Researcher: The target is a RidA family protein from Kribbella: MTISRTNPDGLHSTPGYHHVTKVQADTLIYLAGQCPLAPSGDLAEGGLNGQTAQVIDNILTALAAAGAGPDDVVRTVIYVNSSDRDELGAVWTQLNESPLAPAFASASTLLGVAQLGFTGQLVEIDVTAAL

The starting design is an antibody Fv: VH: QVQLVQSGAEVKKPGSSVKVSCKASGYTFTADIAHWVRQAPGQGLEWIGYIDSGMDLTEYNQKFKDKATITADESTNTAYMELSSLRSEDTAVYYCARWGGGRAYWGQGTLVTVSS VL: DIQMTQSPSTLSASVGDRVTITCSASSSVYQLHWYQQKPGKAPKLLIYTIKTLQSGVPARFSGSGSGTEFTLTISSLQPDDFATYYCHQTSFSSRTFGQGTKVEVK

This is the structural model for those sequences.
Amino acid sequence: MTISRTNPDGLHSTPGYHHVTKVQADTLIYLAGQCPLAPSGDLAEGGLNGQTAQVIDNILTALAAAGAGPDDVVRTVIYVNSSDRDELGAVWTQLNESPLAPAFASASTLLGVAQLGFTGQLVEIDVTAAL
Amino acid sequence: QVQLVQSGAEVKKPGSSVKVSCKASGYTFTADIAHWVRQAPGQGLEWIGYIDSGMDLTEYNQKFKDKATITADESTNTAYMELSSLRSEDTAVYYCARWGGGRAYWGQGTLVTVSS
Amino acid sequence: DIQMTQSPSTLSASVGDRVTITCSASSSVYQLHWYQQKPGKAPKLLIYTIKTLQSGVPARFSGSGSGTEFTLTISSLQPDDFATYYCHQTSFSSRTFGQGTKVEVK
């Protein structure tokens, strides 16, 4: 299995992700979009920050169950229920300081969205890993 | 190997300003996030703020938002913190730090002494 | 900003003692770390994300807790462990430290 992460000449500088993640692997692992719900089903407290912390923990748990870790992540999509660019930036900063930080070196997309699926939900993250 | 090297000690008069630099080398983090932390003599650690230069985002401890200005120059991998309107209680060691992913790197500290 | 309060502020102990330091947060935190600092030195990360030992940290150190209450334990204090300890939360936009706990020779 090889994962190569590159920023080619001619593309803009990034805030930590790589423009291109190239993967040669035997197994692809798709996580469902990870939501800020605790194992009980309750929405995490603490607003956007607390919800992001819960999603980080849920992703780590799901990756571990599939035999993977943050370094095996090849793609992320980050959805934030906010029209405030600084809130999107703060989520990115939090993710890159977390135990999940290596995942965000791969090809990543950060979006503000008008709504997410669970009542009160402020963040959701799609993760693809490879083994 | 990651190293954070800060500018040297400063002695300043009340009412003046100081700008402390922190140059990173051997950086292993994917995002460029620099924190500033102070420690007054005999006191604990106080978080001042951070800059995420890739996201053009700064955030401050409320206590310091009218005292400190944090900037960065990505082309030189250098973060800066300027302290304004210095008073004797601003006398402290000022650290830069980068942390995340289960790792933490700290600069050697810069002693800023404010005396008349 | 989230306040982090450590207890005790100072602790006198002997080599071999079990040492417990607590950290209380004004609101629930999800990413809490422990640092050790010796005089004239920068802080050293011991434990990140509540309970995970940093590489090279002796197994006598452990962390536990959740919500607003967290604990650092040294199971059998060694001479190298006389230092000041700080909890540090990174769950919120503020990244606050506790006021510190000095562990000193009894």

Where does it sit?

Modeller: Mainly on the target's helical stretch from Asp86 to Glu97. The heavy chain (HC) meets Trp92, Thr93, Asn96 and the Pro15 loop, while the light chain (LC) reaches a second helix around Asn49. Target Glu97 hydrogen-bonds to HC His35 and HC Trp99 and forms a salt bridge with LC Arg95.

Numbering is sequential along each chain, and residues without HC or LC are the target's. All structures and outcomes here are predictions, which real binding may not follow.

Researcher: The first step combines HC Phe29→Tyr and HC Asp52→Leu. What happens?

Modeller: The modelled interface improves, and this becomes the parent sequence. HC 52, in CDR-H2, trades a hydrogen bond to Thr93 for packing against Trp92. A hydrophobic side chain plausibly suits that ring better than a carboxylate, which is costly to bury. HC 29 has no stable contact either way, but the edits aren't tested separately.

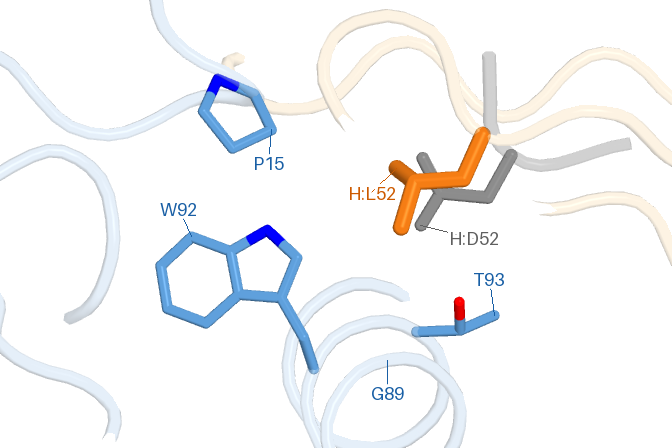
HC Asp52→Leu near Pro15, Gly89, Trp92 and Thr93, with the old side chain gray, the new one orange and target residues blue. The close-ups each come from a single predicted structure, whose polar contacts are dashed; the description keeps to bonds found in a majority of the models.

Researcher: What about HC Leu57→Tyr, further along that loop?

Modeller: It ranks about the same, so the parent sequence stands. Tyrosine lies against Asp86 and Gly89, as leucine does, and adds a hydrogen bond to the Asp86 backbone. That bond may only repay the cost of taking the hydroxyl out of water.

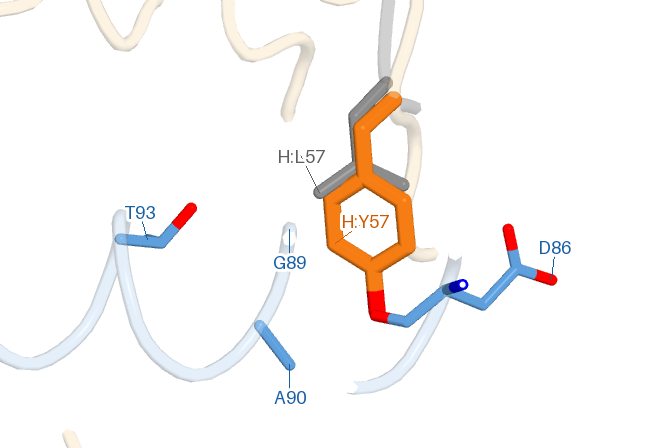
HC Leu57→Tyr beside Asp86, Gly89, Ala90 and Thr93.

Researcher: And HC Gly54→Ser with LC Tyr30→Trp?

Modeller: The pair ranks worse and is dropped. HC Ser54 presses on Pro15, which glycine only grazes. In CDR-L1, tryptophan keeps tyrosine's contacts with Gly50 and Ala53 and adds Asn49. These gains don't explain the decline, and either edit could be responsible.

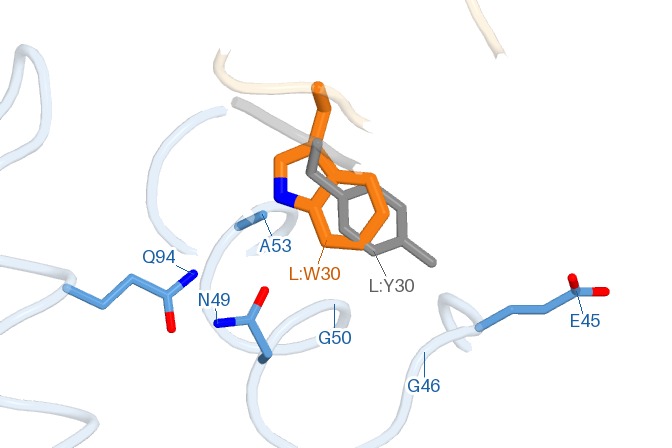
LC Tyr30→Trp with Glu45, Gly46, Asn49, Gly50, Ala53 and Gln94.

Researcher: How does HC Leu57→Phe fare?

Modeller: It is predicted to improve binding and joins the parent sequence. The ring covers Ala90 as well as Asp86 and Gly89, and HC Tyr50 gains a hydrogen bond to Thr93. Glycine and alanine leave a shallow patch on the helix that probably suits a flat ring. Tyrosine has a ring too, but doesn't pick up Ala90.

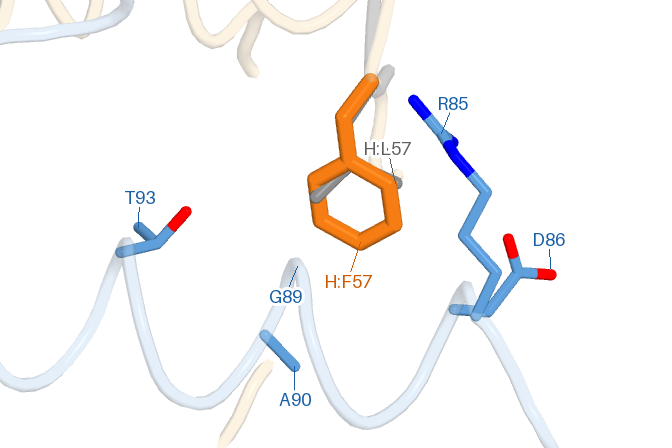
HC Leu57→Phe alongside Arg85, Asp86, Gly89, Ala90 and Thr93.

Researcher: What does HC Ala31→Gly do in CDR-H1?

Modeller: The modelled interface deteriorates, so alanine stays. It rests on Asn96, whereas glycine only brushes Pro15 and Gly16. The hydrogen bond from framework residue HC Glu74 to Ser13 also disappears. Removing the methyl group may both leave a gap and loosen the loop.

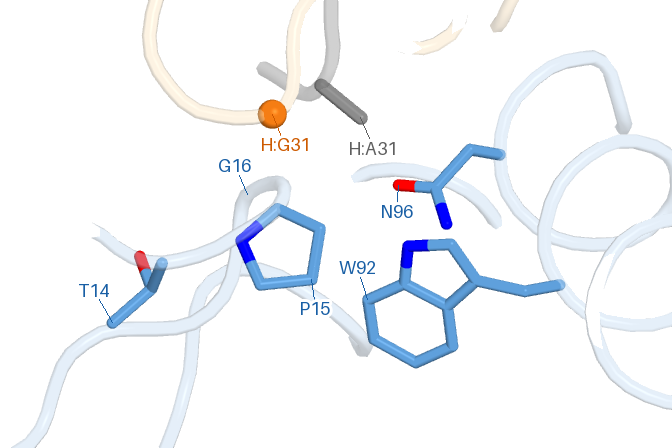
HC Ala31→Gly near Thr14, Pro15, Gly16, Trp92 and Asn96.

Researcher: Suppose we combine HC Ile33→Ser, HC Asp56→Trp and LC Ser93→Tyr.

Modeller: That ranks worse, and none is kept. HC 33 exchanges packing on Thr93 and Glu97 for a hydrogen bond to Glu97. HC 56 loses its slight touch on Arg85, while LC Tyr93 leaves the edge of Asn49 to bond with the Asp86 backbone. The antibody shifts, and HC Met55 loses Arg85 and Gly89. The new polar contacts apparently don't compensate, though no single edit can be blamed.

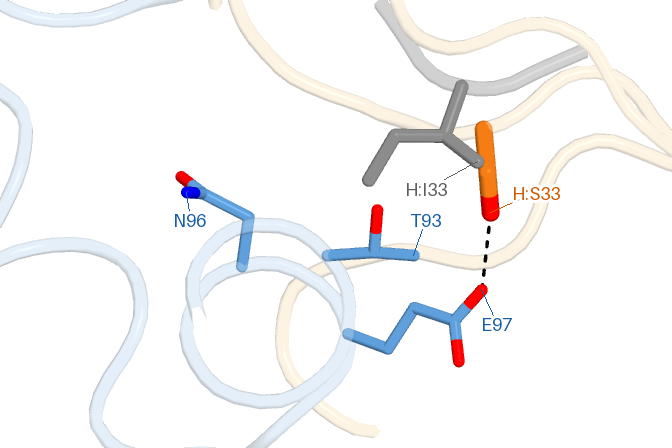
HC Ile33→Ser facing Thr93, Asn96 and Glu97.

Researcher: And HC Ala31→Ser together with HC Ile33→Phe?

Modeller: This is predicted to impair binding severely, so both are discarded. HC Ser31 loses alanine's contact with Asn96. HC Phe33 lies against Trp92, Thr93 and Asn96 but gives up Glu97, as does the backbone of HC Gly101. The ring may be too bulky here, although serine could share the blame.

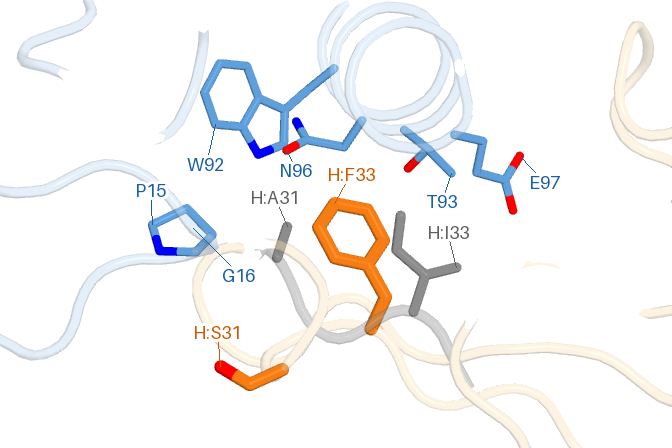
HC Ile33→Phe and HC Ala31→Ser with Pro15, Gly16, Trp92, Thr93, Asn96 and Glu97.

Researcher: How about HC Gly54→Leu alone?

Modeller: It ranks worse and is set aside. Leucine leans on Ser13, Thr14 and Pro15, where glycine hardly makes contact. Meanwhile HC Glu74 loses Ser13 and HC Met55 loses Gly89. A side chain here may crowd the target loop or strain the CDR-H2 turn, which would also fit the serine result.

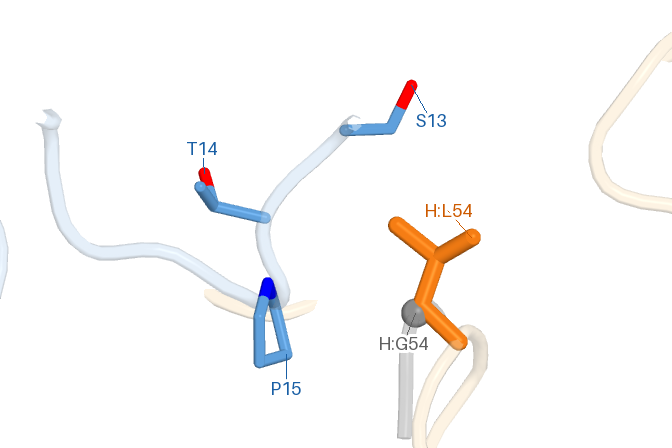
HC Gly54→Leu next to Ser13, Thr14 and Pro15.

Researcher: What comes of HC Phe57→Asp with HC Gly101→Asn?

Modeller: The modelled interface deteriorates sharply, and neither edit survives. HC 57 gives up its packing on Asp86, Gly89 and Ala90 and puts a negative charge close to Asp86. HC Asn101, in CDR-H3, keeps the backbone bond to Glu97 and adds contact with Pro99. Repulsion and lost packing are the likeliest causes, though aspartate isn't tested alone.

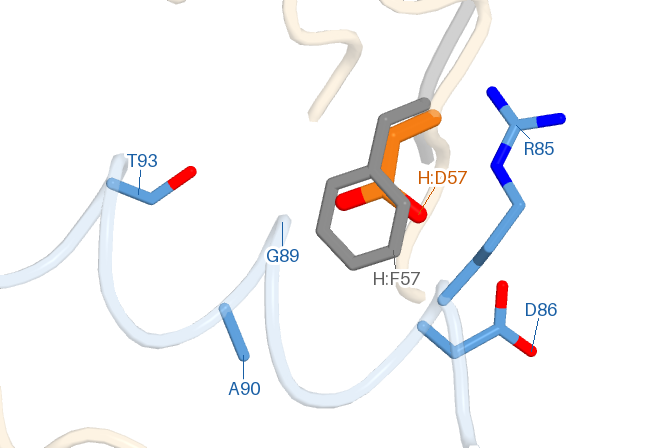
HC Phe57→Asp near Arg85, Asp86, Gly89, Ala90 and Thr93.

Researcher: Does HC Leu52→Val change anything?

Modeller: The ranking hardly moves, and leucine remains. The shorter valine only skims Pro15, Trp92 and Thr93. Close packing on Trp92 thus seems dispensable at this position, and any benefit in the first step may owe more to removing the aspartate.

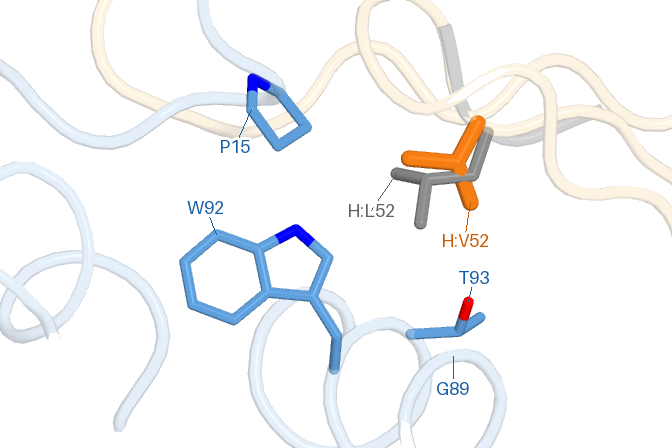
HC Leu52→Val among Pro15, Gly89, Trp92 and Thr93.

Researcher: What about HC Tyr50→Met plus HC Gly100→Gln?

Modeller: Together they rank better, giving a new parent sequence. Methionine keeps the packing on Thr93 without tyrosine's hydrogen bond. Glutamine grazes Asn96 and Glu97, little more than glycine does, but the backbones of HC Gly101 and HC Gly102 gain bonds to Asn96 and Glu97 respectively. CDR-H3 may be settling better against the helix end, but the credit can't be divided.

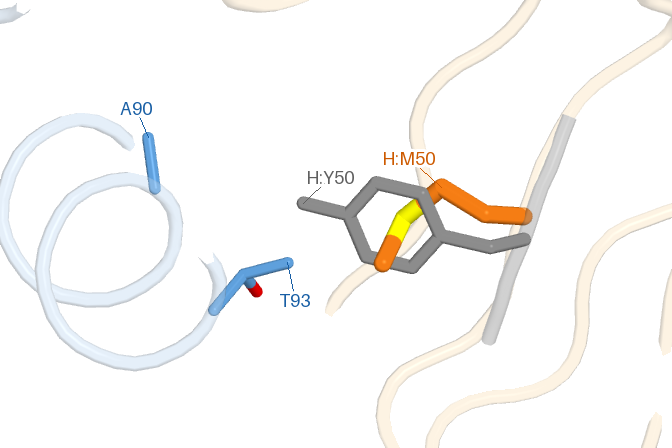
HC Tyr50→Met beside Ala90 and Thr93.

Researcher: And HC His35→Phe?

Modeller: Predicted binding is essentially unchanged, so histidine is retained. Phenylalanine cannot make its hydrogen bond to Glu97, and CDR-H3 loses backbone bonds to Asn96 and Glu97. New bonds, from HC Trp99 to the Asn96 backbone and from LC Gln31 to Asn49, may offset those losses.

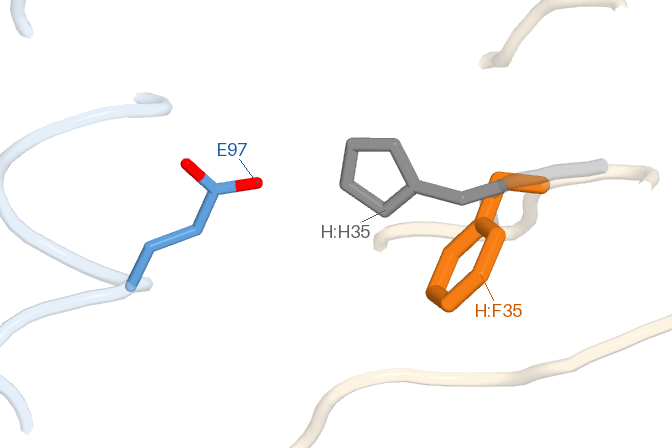
HC His35→Phe opposite Glu97.

Researcher: How do HC Met50→Tyr, HC Ala104→Leu and LC Phe92→Tyr do together?

Modeller: The modelled interface improves, and all three enter the parent sequence. HC Tyr50 restores the hydrogen bond to Thr93, while HC 104 makes no stable contact before or after. In CDR-L3, LC Tyr92 keeps phenylalanine's packing on Leu48, Asn49, Ala90 and Gln94 and adds a hydrogen bond to Gln94. Both hydroxyls plausibly help by finding partners while the packing is preserved, though no edit is isolated.

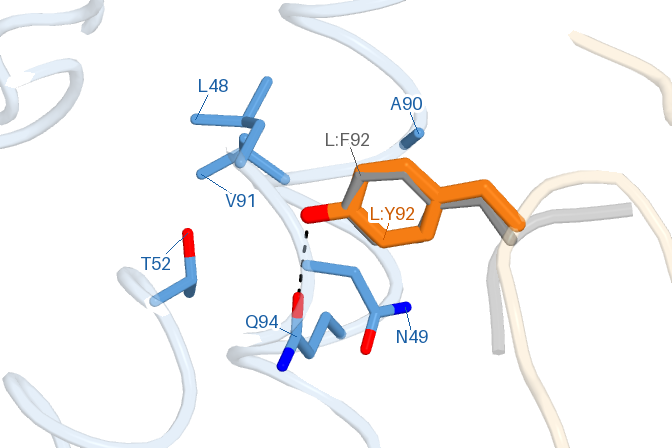
LC Phe92→Tyr among Leu48, Asn49, Thr52, Ala90, Val91 and Gln94.

Researcher: What happens with LC Tyr30→Arg and LC Tyr92→Leu?

Modeller: They are predicted to impair binding and aren't carried forward. Arginine leaves tyrosine's place on Glu45, Gly46 and Gly50 for Ala53 and Gln54, with a hydrogen bond to Gln54 and a salt bridge to Asp57. Leucine holds none of the contacts of LC Tyr92. An exposed salt bridge probably can't make up for the lost aromatic packing.

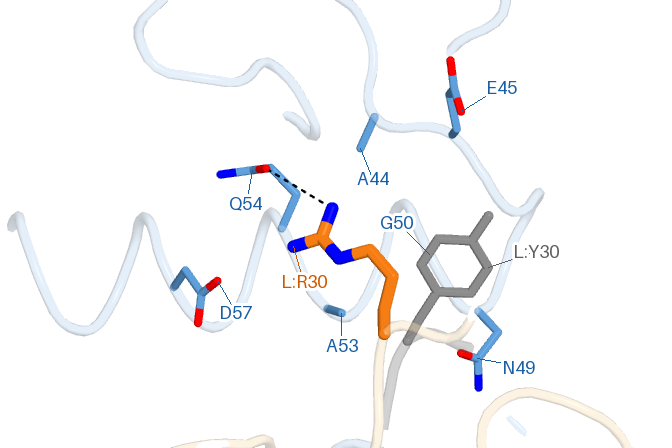
LC Tyr30→Arg with Ala44, Glu45, Asn49, Gly50, Ala53, Gln54 and Asp57.

Researcher: And HC Asp56→Gly with HC Phe57→His?

Modeller: That ranks level with the parent sequence, which stays. Glycine gives up only a glancing contact with Arg85. Histidine still covers Asp86 and Gly89, losing Ala90 but hydrogen-bonding to Asp86, so a polar ring seems tolerable in this combination.

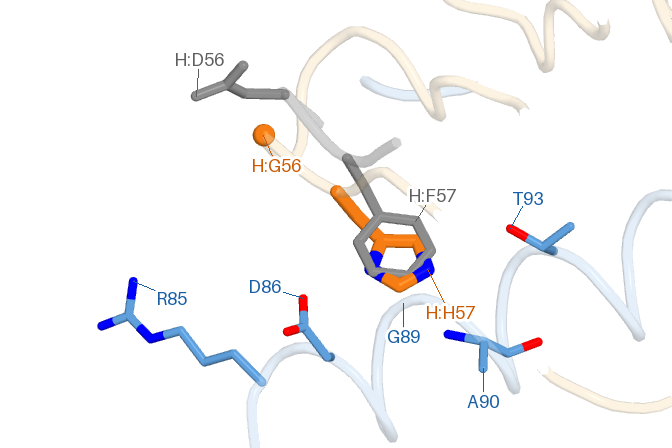
HC Phe57→His and HC Asp56→Gly near Arg85, Asp86, Gly89, Ala90 and Thr93.

Researcher: Which design is best overall?

Modeller: The current parent sequence, which ranks far better than the start and has a confidently predicted interface. It carries HC Phe29→Tyr, HC Asp52→Leu, HC Leu57→Phe, HC Gly100→Gln, HC Ala104→Leu and LC Phe92→Tyr.

Its sequence is: VH: QVQLVQSGAEVKKPGSSVKVSCKASGYTYTADIAHWVRQAPGQGLEWIGYILSGMDFTEYNQKFKDKATITADESTNTAYMELSSLRSEDTAVYYCARWQGGRLYWGQGTLVTVSS VL: DIQMTQSPSTLSASVGDRVTITCSASSSVYQLHWYQQKPGKAPKLLIYTIKTLQSGVPARFSGSGSGTEFTLTISSLQPDDFATYYCHQTSYSSRTFGQGTKVEVK

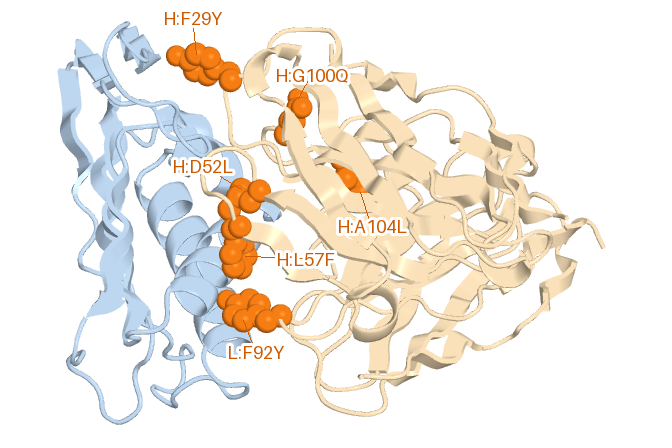
The final complex, with the target pale blue, the binder pale orange and side chains that differ from the start as orange spheres.

Researcher: So what does this target want from a binder?

Modeller: The predictions favor hydrophobic and aromatic cover along its Asp86–Glu97 helix. That means a flat ring at HC 57 over Gly89 and Ala90, with phenylalanine the clearest single gain, and leucine or valine at HC 52 near Trp92. HC Met55 spans Pro15 and Trp92, and HC Ala31 and HC Ile33 fit against Asn96 and Thr93.

The best design also has tyrosines at HC 50 and LC 92, bonding to Thr93 and Gln94, and at LC 30, over Gly50. Glu97 pairs with LC Arg95, a position left untested, while its bond to HC His35 appears replaceable.

The predictions argue against a negative charge near Asp86, a side chain at HC 54 and glycine at HC 31. From combined edits only, they also discourage serine or phenylalanine at HC 33 and giving up the rings at LC 30 and LC 92.